Biochemist: The target is the flagellar biosynthesis regulator FlaF from Devosia, or possibly one domain of it: MLLVKAAMGIQRVRDQWPVSFGELRVALTFNRKLWTVFMGSSVRDDNTLPAAVRQNVANLGIFILNETREILLEPTAPAKLDVLININRQLAAGLRGS

The starting antibody Fv is: VH: EVQLVESGGGLVQPGGSLRLSCAASEFTFSDYHMSWVRQAPGKGLEWVSVIGTSGSTYYADSVKGRFTISRDNSKNTLYLQMNSLRAEDTGVYYCARFDFYFLRYWGQGTLVTVSS VL: DIQMTQSPSSLSASVGDRVTITCQASQDIGTSINWYQQKPGKAPKLLIFDKSRLATGVPSRFSASGSGTDFTFTISSLQPEDIATYYCHQSHSRNITFGQGTRLEIK

A model of the two together, with the target as the first chain:
């Protein structure tokens, strides 16, 4: 649910134009905070998700945090947001069907 | 290096029409919002229009209803159709690429003169 | 529309001088201000975006700061090649607007 909400927020910035850099920062910060929580949860022993899913969350979380830093440091193309949107939507779909 | 080359400027009478083109190269054109910005002789910069990557368009109030921005991603080309031209539309028209919300790359401009 | 009031409209300074140009927005625009340089007969060039961030390849003598509605652009030590007109630009709203420009000349 929160993964889809974060993806929708990023999608609005991706599709809207021109919008402020502040709106981009808010959308990306929301997703970054969400993934920081997911990464922390993925390493806990009491996590009920399958081990392969937990490893994928940790790996994707690292990628998300790095990509978010690069976009905020030197924004170039709205299309760079597509990978973040897709990761969130794919993980949300996988968690629903797991 | 990013290149933007405007063409189609010229002399036109008030009430006339003109179509500007901007040929884009050295980047993935379809990934970027594109804009027209104009500058009257001896005056400052005035934003005219923007077209987003999804085809959404927005216009300055001074040109709304008279100008139409469009893009052809298969030809890497941005267009501005200008109708019902007025003397105050005279100026250099720049094609510019948004890097998100700021105009990083600009073309050389094409001169539009609206005069009797 | 958000109005950007830029001052001064023209400025004359000597090589090596510290140059300051100001821009005032008619409402709070956060960090959504960008600065452009336009040399005579040329297209504008982005210098600074998101209030204070230098674009790639821009010399460190250029800087900018401010908050809310009041913004400042500074050249710490004027060089001969800095002769240009400088524009602020707000990207806070969909109807983006530019300041009227500041023409900078060397004494």
């Amino acid at each position: 649910m929160l993964l889809v909400k974060a993806a929708m927020g990023i999608q609005r910035v991706r599709d809207q134009w021109p919008v402020s850099f502040g709106e981009l920062r808010v959308a990306l910060t929301f997703n970054r905070k969400l993934w920081t929580v997911f990464m922390g949860s993925s390493v806990r022993d009491d996590n009920t998700l399958p081990a392969a899913v937990r490893q994928n969350v940790a790996n994707l979380g690292i990628f998300i945090l790095n990509e978010t830093r690069e976009i905020l440091l030197e924004p170039t193309a709205p299309a760079k947001l597509d990978v973040l949107i897709n990761i969130n939507r794919q993980l949300a779909a996988g968690l629903r069907g797991s | 290096e990013v290149q933007l080359v405007e063409s189609g400027g010229g002399l036109v009478q008030p009430g006339g029409s003109l179509r500007l083109s901007c040929a884009a190269s050295e980047f993935t054109f379809s990934d970027y919002h594109m804009s027209w910005v104009r500058q009257a002789p001896g005056k400052g910069l005035e934003w005219v229009s923007v077209i987003g990557t999804s085809g959404s368009t927005y216009y300055a109030d001074s040109v709304k209803g008279r100008f139409t921005i469009s893009r052809d991603n298969s030809k890497n080309t941005l267009y501005l159709q200008m109708n019902s031209l007025r003397a105050e539309d005279t100026g250099v028209y720049y094609c510019a690429r948004f890097d998100f919300y700021f105009l990083r790359y600009w073309g050389q401009g094409t001169l539009v003169t609206v005069s009797s | 529309d958000i109005q950007m009031t830029q001052s001064p409209s023209s400025l004359s300074a000597s090589v090596g001088d510290r140059v300051t140009i100001t821009c005032q927005a008619s409402q709070d625009i956060g960090t959504s201000i960008n600065w452009y340089q336009q040399k005579p007969g040329k297209a504008p060039k982005l210098l600074i975006f998101d209030k204070s961030r230098l674009a790639t390849g821009v010399p460190s003598r250029f800087s900018a700061s401010g908050s809310g509605t009041d913004f400042t652009f500074t050249i710490s030590s004027l060089q001969p090649e800095d002769i240009a007109t400088y524009y602020c630009h707000q990207s806070h709203s969909r109807n983006i607007t530019f300041g009227q420009g500041t023409r900078l000349e060397i004494k």

Structural biologist: All the structures and effects discussed here come from computation, and none from experiment.

Biochemist: With each chain numbered sequentially, the first trial combines VH D31H, Y32H and T57N with VL I96K. What happens?

Structural biologist: The set is predicted to be tolerated, and the start remains the running best. VH H31 touches target A79 as the aspartate does, while VH H32 keeps target A77 and adds a hydrogen bond to the T76 backbone. VL K96 largely gives up isoleucine's packing on target P18, and VH 57 stays off the interface. Gains and losses may cancel.

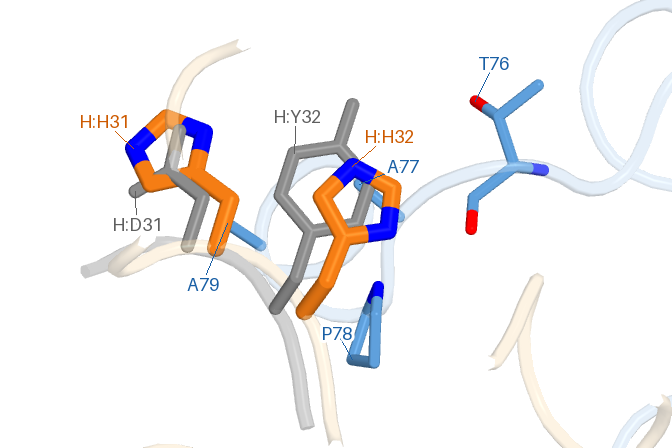
VH Y32H and D31H near target T76 to A79, with old side chains gray, new ones orange and target residues blue. The close-ups each come from a single predicted structure, whose polar contacts are dashed; a bond that most other predictions lack is treated as absent in the text.

Biochemist: What about VH D31F and F102W with VL D50N and S93G?

Structural biologist: Predicted affinity holds steady, so none is kept. VH 31 still meets target A79, VL 50 still meets target F21, and VL 93 remains marginal. VH W102 lies more fully against target P75, but VH Y101 trades target F21 for W17.

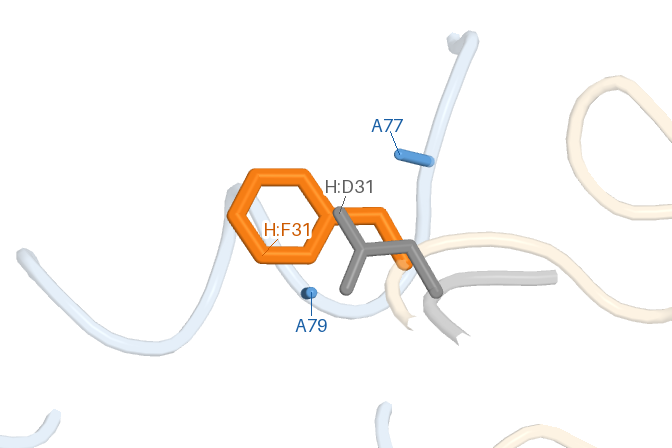
VH D31F beside target A77 and A79.

Biochemist: And VH Y32H, H33F and G52Y with VL R53Q?

Structural biologist: That combination is predicted to be damaging and is dropped. In the running best, VH Y32 touches target A77, VH H33 touches target W17 and P78, and VL R53 hydrogen-bonds to the target backbone at L72 and L73. The variant has no reliable placement, so I cannot say what survives or which substitution is responsible.

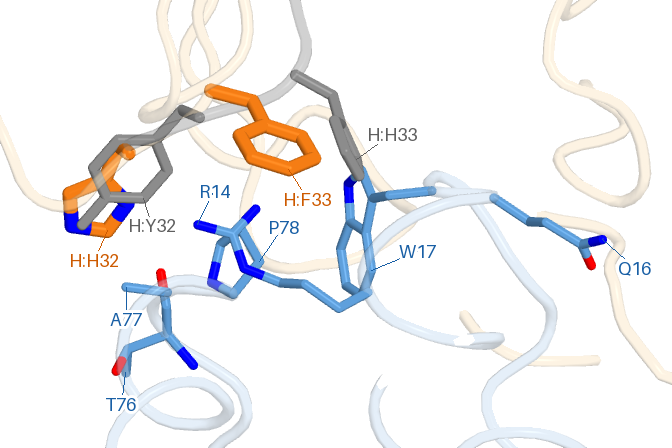
VH H33F and Y32H with target W17, A77 and P78.

Biochemist: What does VH R104K do alone?

Structural biologist: It is predicted to be tolerated. The arginine in CDR-H3 only grazes target E74 and P75, whereas lysine forms a salt bridge with E74. Both are positively charged, and the new pairing brings no clear benefit, so arginine stays.

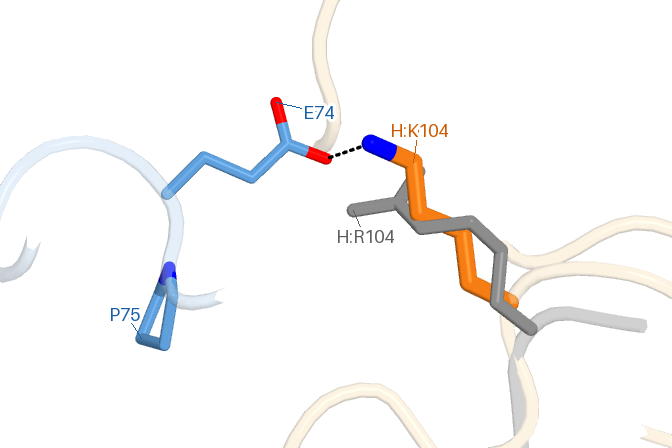
VH R104K near target E74 and P75.

Biochemist: How does VH Y101I fare?

Structural biologist: Predicted affinity rises, making this the running best. Tyrosine lies against target V19, S20 and F21; isoleucine keeps the hydrophobic V19 and F21. Meanwhile VH F100 reaches target V13, and VL F49 and T56 gain contacts with target E74. A smaller nonpolar side chain may let the surrounding loops settle more closely.

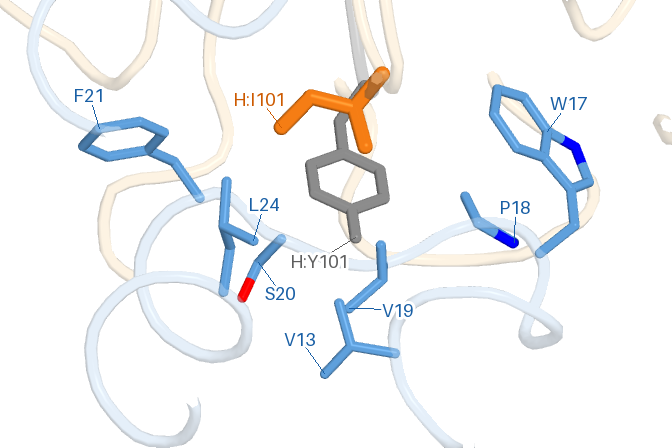
VH Y101I among target V19, S20 and F21.

Biochemist: And VL R94N, in CDR-L3?

Structural biologist: Predicted affinity falls, and arginine stays. Both side chains rest against target W17 and P18, but the hydrogen bond to the W17 backbone disappears with asparagine. The shorter residue probably holds this target loop less well.

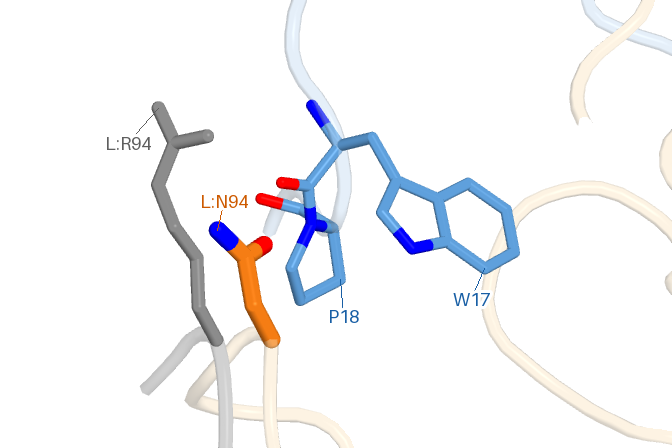
VL R94N against target W17 and P18.

Biochemist: What follows from VH D99L?

Structural biologist: It is predicted to be damaging and is discarded. Aspartate sits against target T76, while the leucine variant yields no trustworthy arrangement to inspect. Perhaps the small polar side chain helps shape CDR-H3.

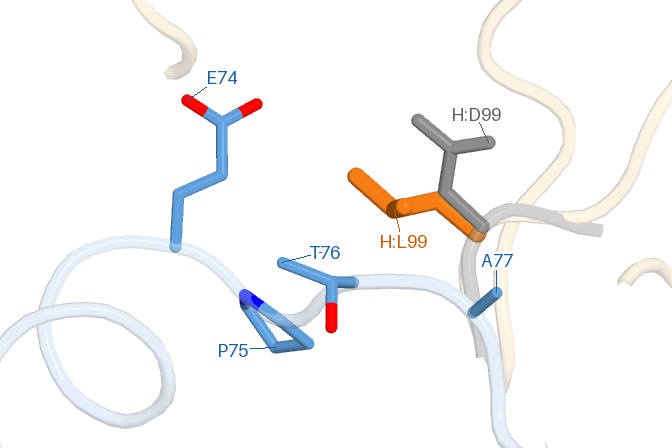
VH D99L beside target E74 to A77.

Biochemist: And next door, VH F98L?

Structural biologist: This is predicted to be advantageous and joins the running best. Leucine touches target W17 just as phenylalanine does, but VH W47 and I101 now reach W17 too, and I101 gains target P18. Some contacts with target V13 and V19 go. I infer that removing bulk lets the target's tryptophan nestle better among the antibody's side chains.

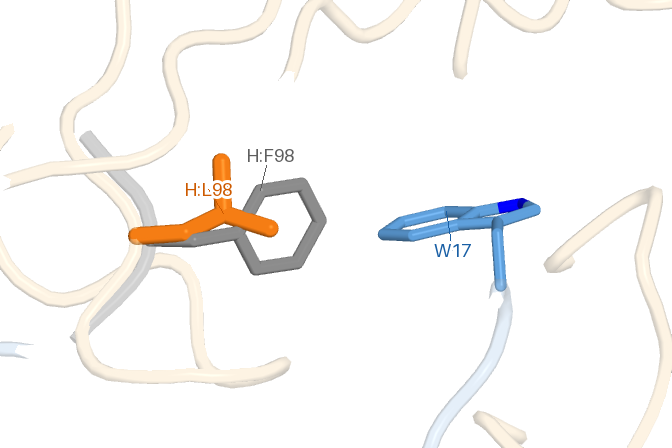
VH F98L next to target W17.

Biochemist: What comes of VH T53D, in CDR-H2?

Structural biologist: Predicted affinity rises, and the aspartate is carried forward. Threonine's hydrogen bond to target R14 becomes a salt bridge, and VH F100 regains target V19. A negative charge facing that arginine is the likely reason.

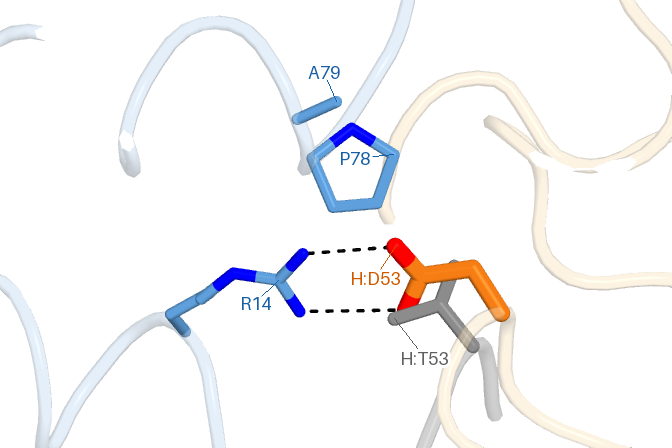
VH T53D with target R14, P78 and A79.

Biochemist: Does the isomer matter, as in VH I101L?

Structural biologist: The swap is predicted to be damaging, so isoleucine stays. Here isoleucine contacts target W17 and P18, whereas leucine shifts to V19 and F21. VH F100 gains target V13 but loses T76 and A77, and VL R94 stops packing against target W17. Isoleucine's branch near the backbone seems to fit in a way that hydrophobicity alone cannot.

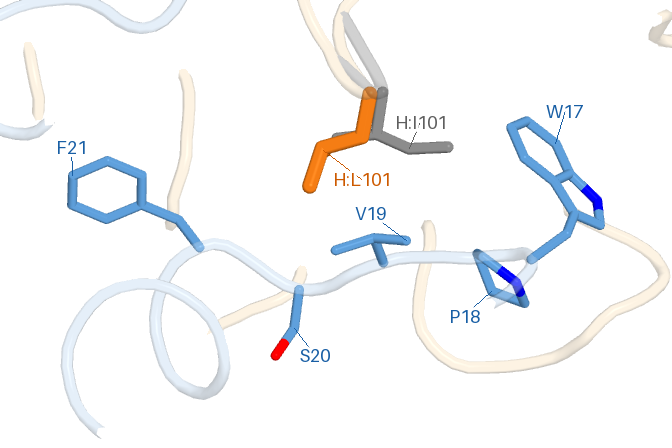
VH I101L along target W17 to F21.

Biochemist: What about VH L98P?

Structural biologist: Predicted affinity falls sharply, and leucine is retained. Proline loses leucine's contact with target W17, although VL R94 gains a hydrogen bond to that residue's backbone. Those changes hardly explain so large a drop. Proline restricts the backbone and lacks an amide hydrogen, so it may distort the base of CDR-H3.

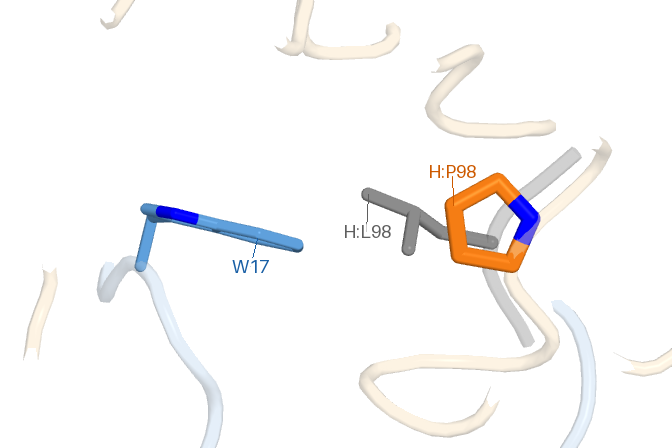
VH L98P near target W17.

Biochemist: How about VH H33Y, G52L, S56K and F102M together?

Structural biologist: The set is predicted to be advantageous and becomes the running best. Where VH H33 touches only target P78, tyrosine also packs against W17 and hydrogen-bonds to the R14 backbone. VH L52 brushes target W17, VH 56 stays clear of the target, and VH M102 keeps phenylalanine's contacts with target F21 and P75. VH F100 and I101 gain target F21, while VH L98 loses target W17. The tyrosine is a plausible contributor, but no variant isolates it.

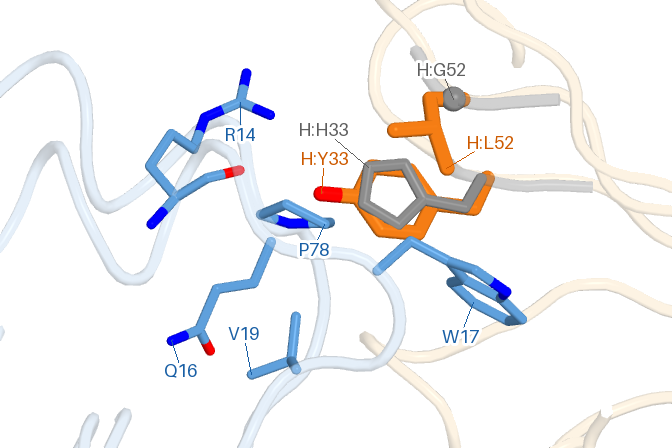
VH H33Y and G52L with target R14, W17 and P78.

Biochemist: What does VL K51A change?

Structural biologist: Predicted affinity is about the same, and lysine stays. Neither residue makes a lasting contact with the target. VH F100 loses its hold on target F21 and T76 and VH L98 regains target W17, with no clear net effect.

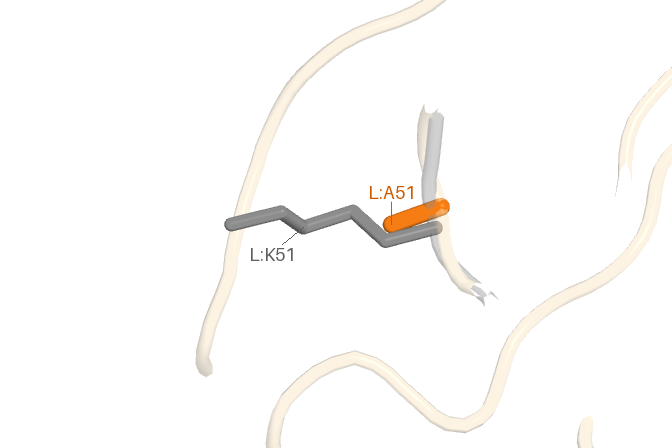
VL K51A, with no target residue close enough to be drawn.

Biochemist: And VL R94K?

Structural biologist: Lysine is predicted to be tolerated, though it is not adopted. Like arginine, it lies against target W17 and keeps a backbone hydrogen bond with it. Given the asparagine result, a long, positively charged side chain seems to suit this position.

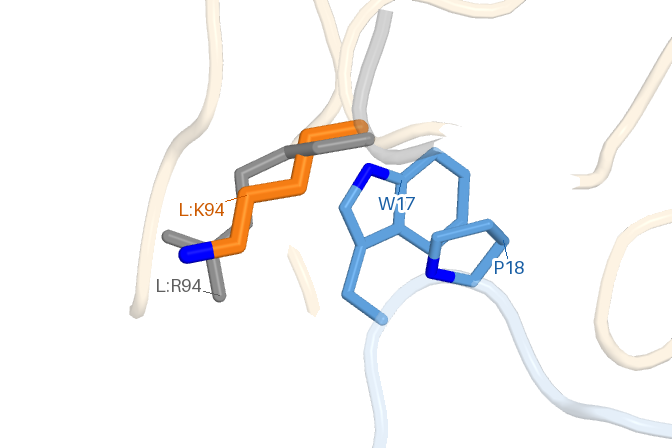
VL R94K beside target W17 and P18.

Biochemist: What about nearby VL H92K?

Structural biologist: Predicted affinity is essentially unchanged, so histidine remains. Both residues merely skim target P18, which probably leaves the added charge little to act on.

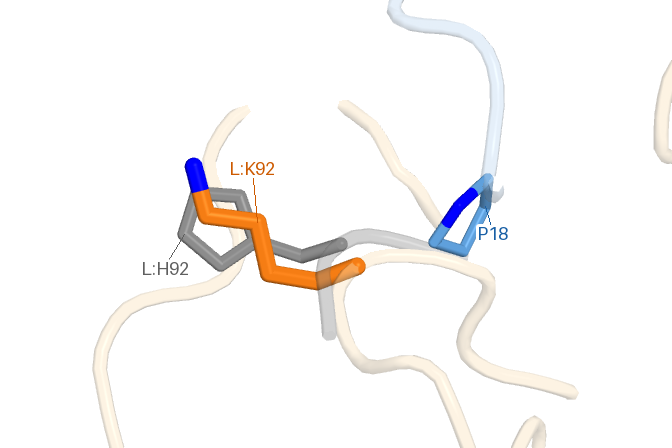
VL H92K near target P18.

Biochemist: How does VH Y58N turn out?

Structural biologist: It is predicted to be tolerated, leaving the running best as it is. Asparagine still touches target W17, as tyrosine does, so an aromatic ring appears dispensable on this side of the tryptophan.

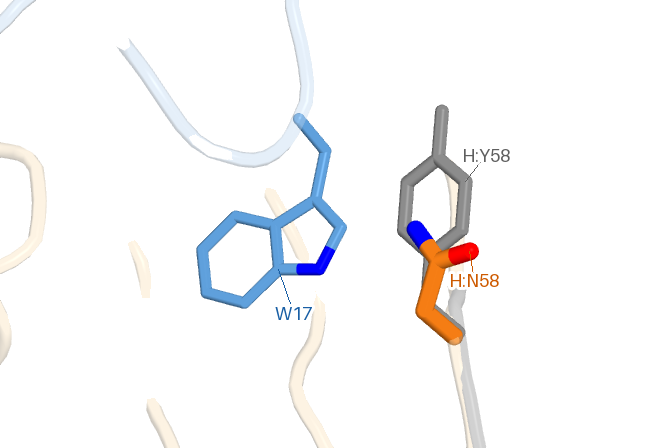
VH Y58N against target W17.

Biochemist: And VH L52I, D99L and M102I with VL S93A?

Structural biologist: Predicted affinity falls steeply, and the set is discarded. VH 52 and VL 93 remain peripheral. VH L99 spreads from target T76 onto E74 and P75, but VH I102 loses target P75. VH F100 also loses its packing on target T76 and A77 and its backbone hydrogen bond to T76. D99L is a suspect, being predicted to be damaging alone, though the others may contribute.

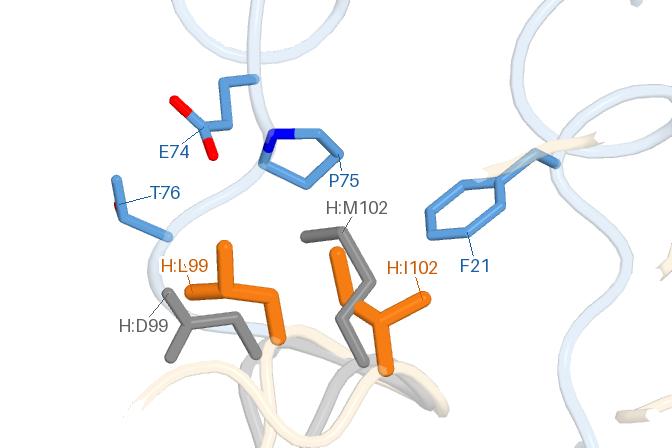
VH D99L and M102I with target F21, E74, P75 and T76.

Biochemist: What happens with VL A55L?

Structural biologist: It is predicted to be tolerated and is not kept. Leucine presses against target E74, which alanine scarcely reaches. However, E74 loses its salt bridge with VH R104 and its contact with VL F49, so the extra bulk seems only to exchange one interaction for others.

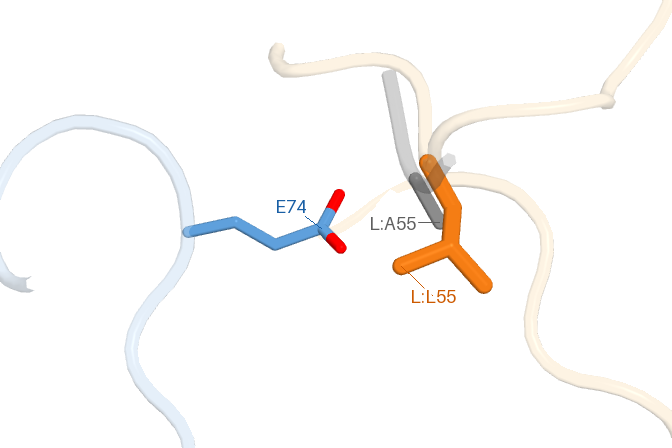
VL A55L next to target E74.

Biochemist: Which design is best overall?

Structural biologist: The one carrying VH H33Y, G52L, T53D, S56K, F98L, Y101I and F102M, with VL unchanged. Its predicted affinity is far above that of the start, and its interface is modelled with confidence.

Its sequence is: VH: EVQLVESGGGLVQPGGSLRLSCAASEFTFSDYYMSWVRQAPGKGLEWVSVILDSGKTYYADSVKGRFTISRDNSKNTLYLQMNSLRAEDTGVYYCARLDFIMLRYWGQGTLVTVSS VL: DIQMTQSPSSLSASVGDRVTITCQASQDIGTSINWYQQKPGKAPKLLIFDKSRLATGVPSRFSASGSGTDFTFTISSLQPEDIATYYCHQSHSRNITFGQGTRLEIK

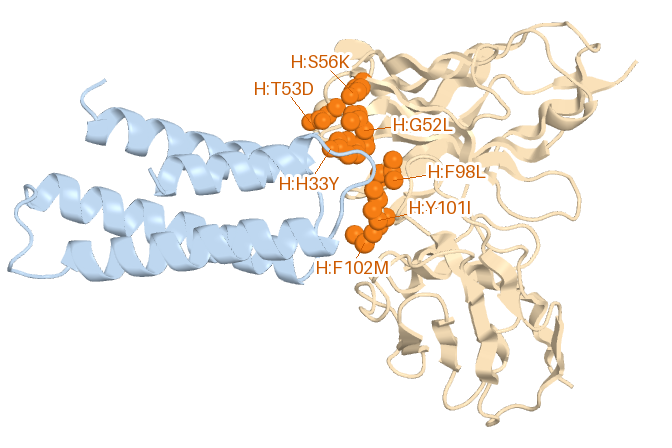
The final complex, with the target pale blue, the antibody pale orange and side chains that differ from the start as orange spheres.

Biochemist: So what does this target want from a binder?

Structural biologist: The predictions favor a close, largely hydrophobic fit against two target loops, one around W17 and P18 and the other running from E74 to A77. VH F100 bridges them, touching target V19, F21, L24, P75 to P78 and L81, and making a backbone hydrogen bond with T76, though it is never varied itself. Beside it, shape appears to count for more than size: isoleucine is preferred to tyrosine or leucine at VH 101, and leucine to phenylalanine at VH 98. Target W17 is surrounded by VH Y33, W47, V50, Y58 and I101 and by VL R94 and I96.

Around that core, the predictions favor aspartate at VH 53 facing target R14, and arginine or lysine at VL 94. The final model also pairs VH R104 with target E74 and VL D50 with target R25. Peripheral changes at VL 51, 55 and 92 offer no predicted gain. The things to avoid are proline at VH 98, leucine in place of aspartate at VH 99, leucine at VH 101 and asparagine at VL 94.